# Designing a nanobody against the RayT transposase

The target is the REP element-mobilizing transposase RayT from Algoriphagus.

Target sequence: MPQSLAKVYLHIVFSTKNRISIIQDEVRPLAQAYFVQVGANLGSFTEEIFMMPDHIHWLCTLPRTITIADLVKNVKISSSIKYKELIHRDFEWQKGYGAFSVSQSKLETVKSISKTSWRIIKN

Starting nanobody, numbered sequentially along the chain: QVQLVESGGGSVQAGGSLRLSCAASGRTDSIDFVAWFRQAPGKERENVAVILSKSGQPYYAESVKGRFTISRDNAKNTVYLQMNSLKPEDTAVYYCAALVNKDGSPNFRNLIMYWGQGTQVTVSS

Folding the sequences together gives this model.
Amino acid sequence: MPQSLAKVYLHIVFSTKNRISIIQDEVRPLAQAYFVQVGANLGSFTEEIFMMPDHIHWLCTLPRTITIADLVKNVKISSSIKYKELIHRDFEWQKGYGAFSVSQSKLETVKSISKTSWRIIKN
Amino acid sequence: QVQLVESGGGSVQAGGSLRLSCAASGRTDSIDFVAWFRQAPGKERENVAVILSKSGQPYYAESVKGRFTISRDNAKNTVYLQMNSLKPEDTAVYYCAALVNKDGSPNFRNLIMYWGQGTQVTVSS
Repeated sequence: MPQSLAKVYLHIVFSTKNRISIIQDEVRPLAQAYFVQVGANLGSFTEEIFMMPDHIHWLCTLPRTITIADLVKNVKISSSIKYKELIHRDFEWQKGYGAFSVSQSKLETVKSISKTSWRIIKN
Repeated sequence: QVQLVESGGGSVQAGGSLRLSCAASGRTDSIDFVAWFRQAPGKERENVAVILSKSGQPYYAESVKGRFTISRDNAKNTVYLQMNSLKPEDTAVYYCAALVNKDGSPNFRNLIMYWGQGTQVTVSS
């Protein structure tokens, strides 16, 4: 079996369409778990996820077999379909995303940040 | 292909504790996560907690953090919801649900949610 070592961590960010605050506390745990599982099904493993009412922060690995664009496209498609059921029939993600590499040495710092700290850092 | 049976509901005084159980049977190896939901009279059903089947990582609604703990016993194919410091507003029918991915595909047609019948929790002041 060939052995290849590729460990790429990404911080991916994108928002709800028009940044509407539609992801409510009551559904957030399920929405986060669903998103994590969609990523895992694509070979992307989640280090941290924080859903805010109008956007998501996703710290994950990039699979060796697909591009960043394919990863983001597929998670948006799958989650948008499910979130129309779970959250609101008009749920949509905004087009576009940010994707930033994260070094292994920075990973533990990012993972230690609470949901409140993510809000403070973002704002 | 997955059947879920909740148990452990009942009546308790405010400040008390209950533990709910969700026993899964059938093709349980395809369950991606198990979730607890609740529905109070006249209100919409809301998610309370989720546990991922493989990692065991939990997620909680803000209203129950620090009071509720979701856990699993893989030998019994059972997920538990430990509910401490119960309040009258926790009164609801509690449902467990399992998300099943039938073939590992990211295709939404293969992601099916199965529901239990529900168990009543009543918290009196």

All structures and binding effects described here are computer predictions, not laboratory measurements.

## F33R/L52R/L99K

The first design puts a positive charge in each of the nanobody's binding loops, replacing Phe33 in CDR1, Leu52 in CDR2 and Leu99 in CDR3. The starting nanobody has no reliable pose, so these residues have no known contacts.

F33R/L52R/L99K versus the start: weaker predicted binding. The variant has no reliable pose either, leaving no contacts to explain the drop. The start remains the lead.

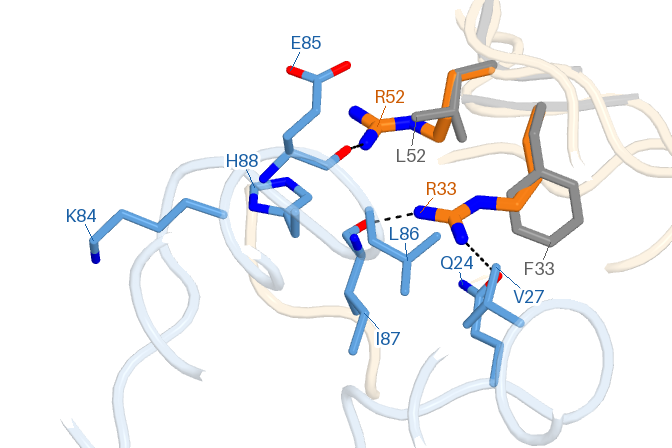
F33R and L52R, with the old binder overlaid on the new pose, near target Val27 and Lys84 to His88 (old side chains gray, new ones orange, target blue). Throughout, dashed lines are the polar contacts of just the one model drawn; some don't hold up in repeat predictions, and the text doesn't count them.

## L99I

This design swaps the nanobody's Leu99, still without known contacts, for its isomer isoleucine.

In this model, L99I appears to leave the nanobody far better at binding, and it becomes the current lead. A well-defined pose emerges, although Ile99 makes no consistent target contact. Isoleucine branches closer to the backbone, so it may help indirectly by shaping CDR3.

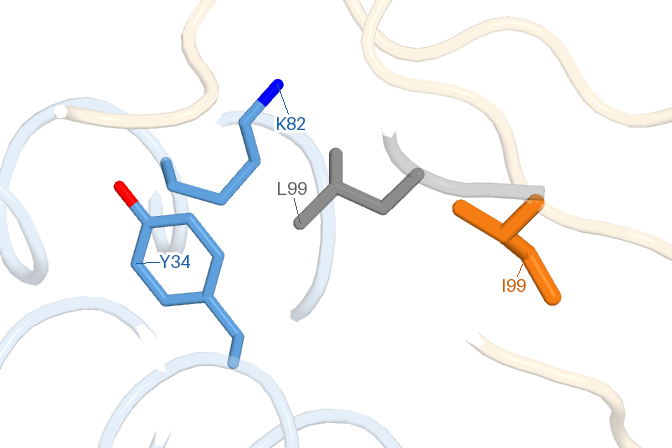
L99I with target Tyr34 and Lys82.

## Y59L/L111F

In CDR2, Tyr59 rests against the target's Pro29, Gln32, Ala33, Val36 and Ile49. In CDR3, Leu111 leans on target Lys82. This design trades their side chain types.

In simulations of the complex, Y59L/L111F binds far less favorably than the current lead and is dropped. The pose becomes uncertain. Losing a broad ring from a largely nonpolar patch is a plausible cause, but Phe111 could also be responsible.

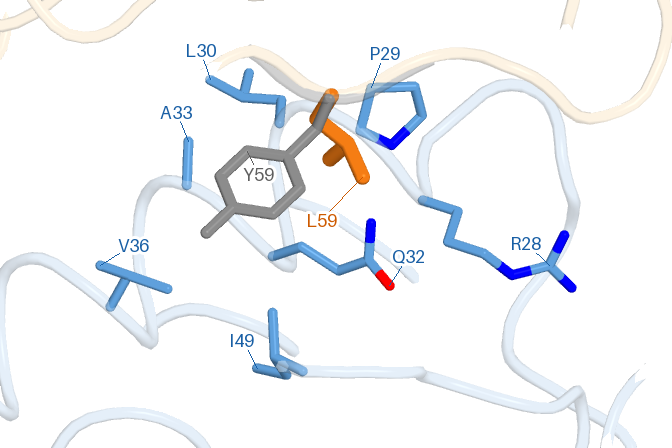
Y59L, overlaid on the earlier design's pose, with target Pro29, Gln32, Ala33, Val36 and Ile49.

## K102L/L111E

Both substitutions fall in CDR3, where Lys102 has no lasting target contact and Leu111 touches target Lys82.

K102L/L111E versus the current lead: stronger predicted binding, so both carry forward. Glu111 forms a salt bridge with target Lys82 and packs against and hydrogen-bonds to target Tyr34, though it also nears the target's negative Glu85. Leu102 makes no steady contact. The charge pairing is an appealing explanation, but the substitutions arrive together, and other CDR3 contacts rearrange too.

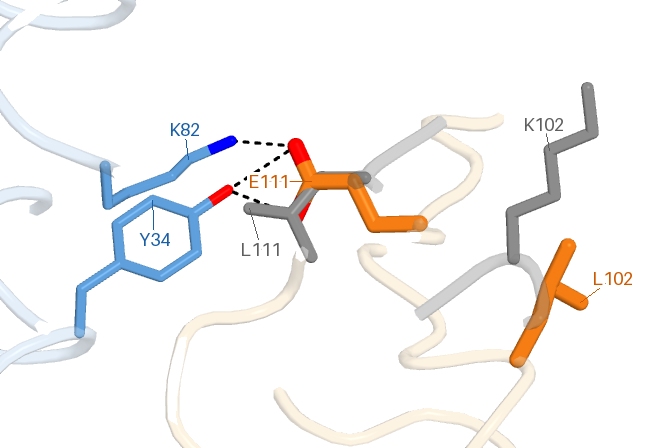
L111E and K102L with target Tyr34 and Lys82.

## F33I/Q57R/Y59F

The nanobody's Phe33 touches target Ala33, Tyr34 and Gln37. Its Gln57, in CDR2, has no stable partner, while Tyr59 covers the patch around target Pro29.

F33I/Q57R/Y59F appears to improve modelled binding and becomes the current lead. Arg57 packs against target Thr46 and hydrogen-bonds to the backbone of Thr46 and Glu47. Phe59 keeps the tyrosine's partners except Ile49, and Ile33 touches only target Tyr34. Arginine's long reach may supply a useful anchor, though no substitution can take sole credit.

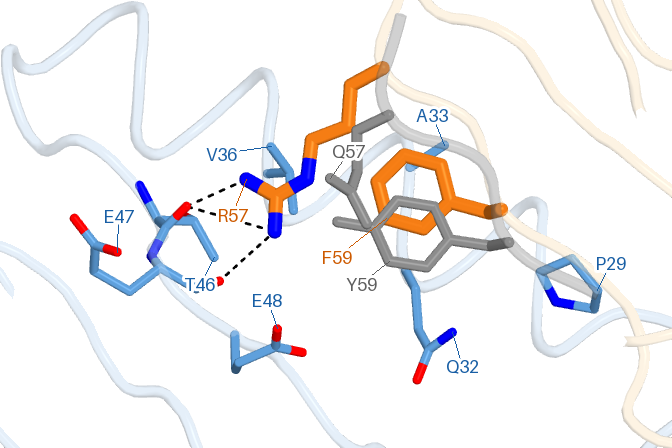
Y59F and Q57R with target Pro29, Gln32, Ala33, Val36, Thr46 and Glu47.

## D29S

This substitution removes a negative charge from CDR1, where Asp29 has no regular contact with the target.

The simulated D29S variant binds about as favorably as the current lead and is not kept. Ser29 also stays clear of the target, which probably explains the indifference.

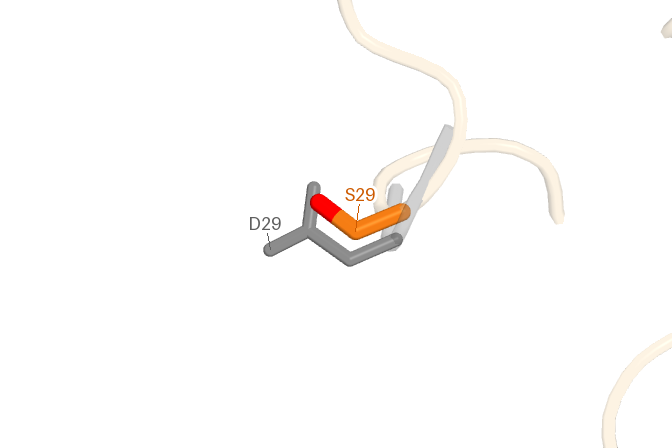
D29S, with no target residue close enough to draw.

## F59Q

The nanobody's Phe59 lies across target Pro29, Gln32, Ala33 and Val36. Glutamine replaces its ring with a flexible, polar side chain.

F59Q versus the current lead: far weaker predicted binding, so Phe59 stays. Gln59 gains a hydrogen bond to target Gln32 but loses Val36. One polar bond seemingly cannot repay the loss of the ring's nonpolar surface.

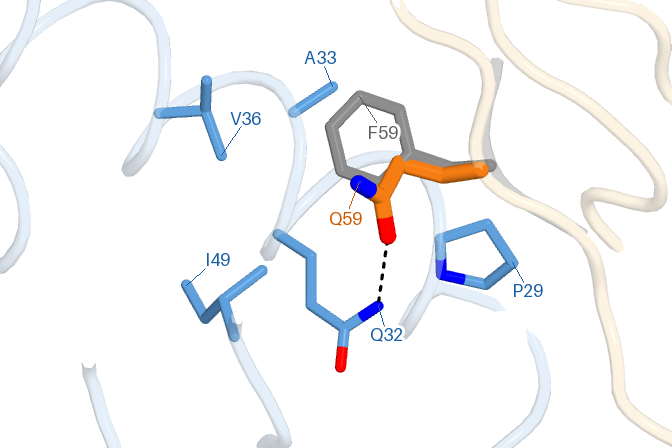
F59Q with target Pro29, Gln32, Ala33, Val36 and Ile49.

## V50F/R57N/M113F

In CDR2, Val50 nestles against target Pro29, Leu30 and Ala33, and Arg57 binds the target backbone at Thr46 and Glu47. In CDR3, Met113 only grazes target Leu30.

In this model, V50F/R57N/M113F leaves the nanobody far worse at binding, and it is discarded. No dependable pose remains. Phe50 may crowd a snug site, and Asn57 may be too short to reach the backbone, but the three effects cannot be separated.

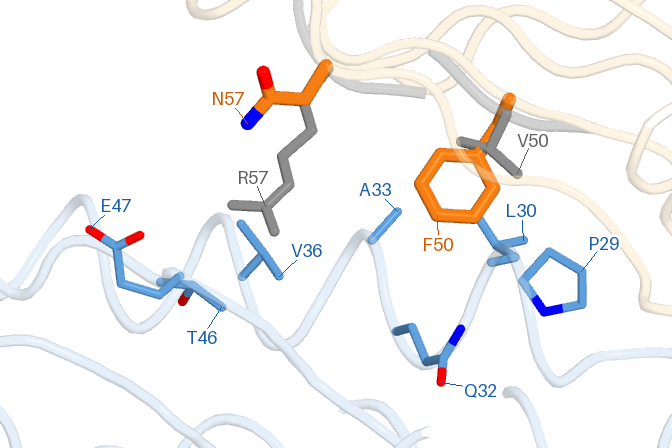
V50F and R57N, overlaid on the earlier design's pose, with target Pro29, Leu30, Ala33, Thr46 and Glu47.

## F108W

In CDR3, Phe108 sits against target Tyr34 and Gln37. Tryptophan enlarges its ring system.

In simulations, F108W binds about as favorably as the current lead, which stays in place. Trp108 touches the same two residues, so the extra bulk seems tolerated but unrewarded.

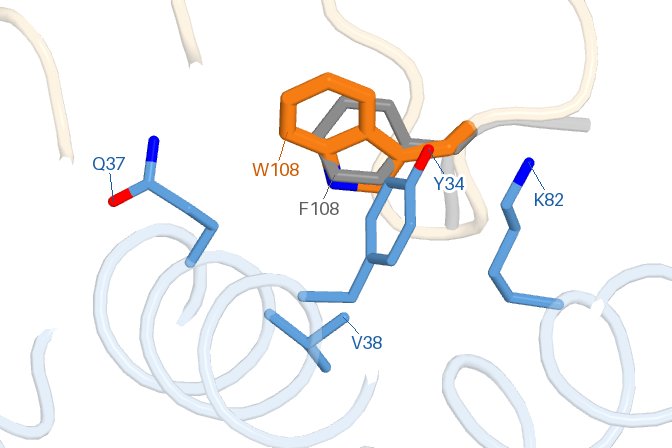
F108W with target Tyr34, Gln37, Val38 and Lys82.

## F108L

The same Phe108, beside target Tyr34 and Gln37, now becomes a smaller, branched leucine.

F108L versus the current lead: stronger predicted binding, and it takes over. Leu108 keeps both partners, adds target Val38 and Asn41, and makes a backbone hydrogen bond to Tyr34. Elsewhere, the nanobody's Phe37 picks up target Leu30, while Glu111 lets go of target Tyr34. Leucine probably settles against this helix more closely than either aromatic side chain.

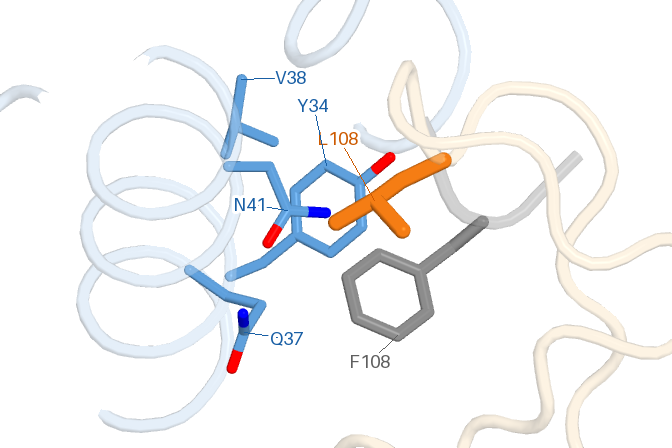
F108L with target Tyr34, Gln37, Val38 and Asn41.

## R109P

Next along CDR3, Arg109 hydrogen-bonds to target Ser78 and packs against Ile81. Proline removes the charge and restricts the backbone.

R109P appears to leave modelled binding no better or worse, so Arg109 stays. Pro109 keeps the Ile81 contact but loses the bond to Ser78. That bond may be dispensable, or its loss may be offset as the nanobody's Glu111 regains a hydrogen bond to target Tyr34.

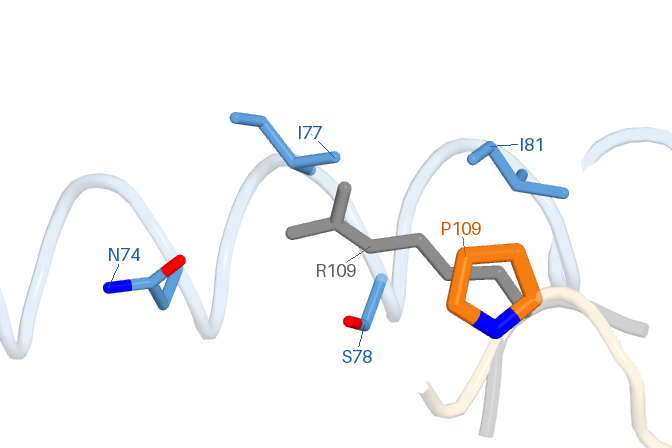
R109P with target Asn74, Ile77, Ser78 and Ile81.

## F59N

This design puts a short, polar asparagine in place of the nanobody's Phe59, which covers target Pro29, Gln32, Ala33 and Val36.

The simulated F59N variant binds far less favorably than the current lead and is set aside. Asn59 reaches only target Pro29, and Arg57 loses its bond to the backbone of target Glu47. Together with the glutamine result, this suggests that the patch needs a broad hydrophobic partner.

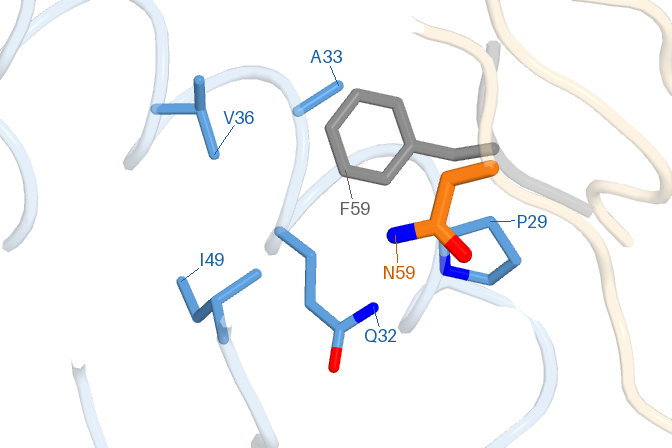
F59N with target Pro29, Gln32, Ala33, Val36 and Ile49.

## L52W/R57Y/M113F

Three nanobody residues become aromatic: Leu52, which touches target Ala33 and Val36; Arg57, which bonds to the target backbone at Thr46 and Glu47; and Met113, which brushes target Leu30.

L52W/R57Y/M113F versus the current lead: far weaker predicted binding, so none is kept. The pose is no longer well defined. Crowding or the loss of arginine's bonds could be responsible. M113F appears in both this design and V50F/R57N/M113F, so it is also a suspect.

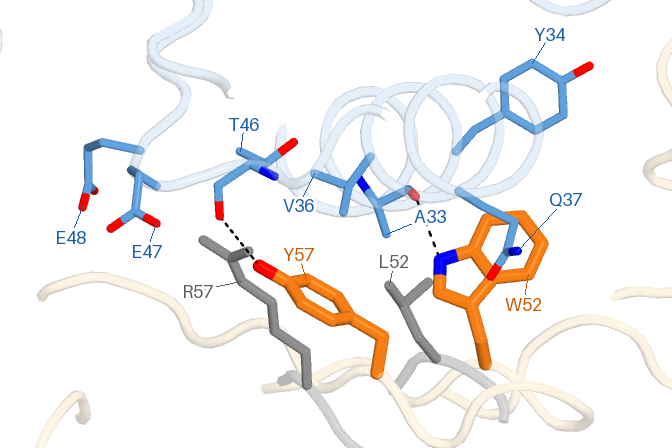
L52W and R57Y with target Ala33, Val36, Gln37, Thr46 and Glu47.

## I33F/I99L

This design restores two of the nanobody's original residues. Ile33 currently touches target Tyr34, and Ile99 now touches target Leu30.

In this model, I33F/I99L leaves the nanobody worse at binding, so both isoleucines stay. Phe33 contacts target Leu30 and Tyr34, Leu99 only skims Tyr34, and Leu108 loses target Asn41. The isoleucines may seat the loops better as a pair, though their individual shares are unclear.

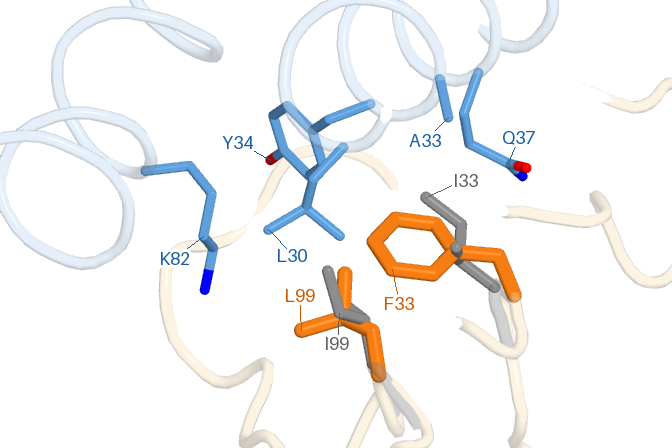
I33F and I99L with target Leu30, Ala33, Tyr34 and Gln37.

## L52R

Here a lone arginine replaces the nanobody's Leu52, which rests on target Ala33 and Val36.

In simulations, L52R binds far less favorably than the current lead and is not adopted. The model no longer settles on a pose. A long, charged side chain is probably a poor match for these small nonpolar residues.

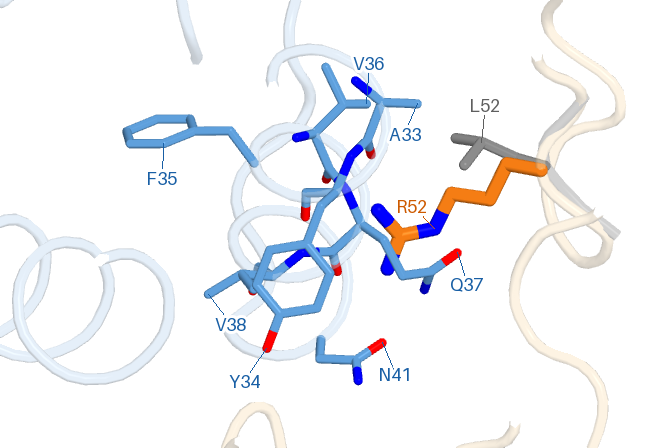
L52R, overlaid on the earlier design's pose, with target Ala33, Val36 and Gln37.

## What this target wants from a binder

The best design carries F33I/Q57R/Y59F/L99I/K102L/F108L/L111E. It has a confidently modelled interface and is predicted to bind far better than the start.

Final sequence: QVQLVESGGGSVQAGGSLRLSCAASGRTDSIDIVAWFRQAPGKERENVAVILSKSGRPFYAESVKGRFTISRDNAKNTVYLQMNSLKPEDTAVYYCAAIVNLDGSPNLRNEIMYWGQGTQVTVSS

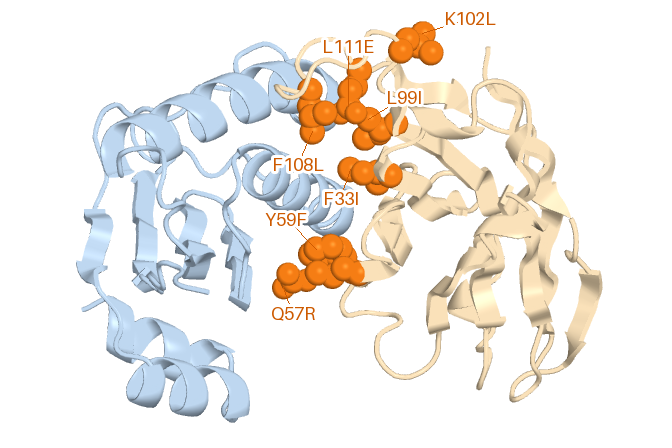
The whole final complex, with the target pale blue, the nanobody pale orange and side chains that differ from the start as orange spheres.

The predictions favor hydrophobic coverage of the target helix running from Pro29 to Asn41. On the nanobody, that means an aromatic ring at 59, nonpolar Val50 and Leu52, and leucine rather than a ring at 108. Isoleucines at 33 and 99 are favored together, beside target Tyr34 and Leu30.

Polar contacts flank this core. The nanobody's Arg57 reaches the target backbone at Thr46 and Glu47, and its Glu111 sits by target Lys82, ending with a backbone hydrogen bond there. Both arrived with other substitutions, so their individual value is less certain. Nanobody positions 29 and 109 tolerate the replacements tried.

The predictions argue most clearly against polar amides at nanobody position 59 and arginine at 52. They also discourage bulky aromatics at 50, 52 or 113 combined with the loss of Arg57.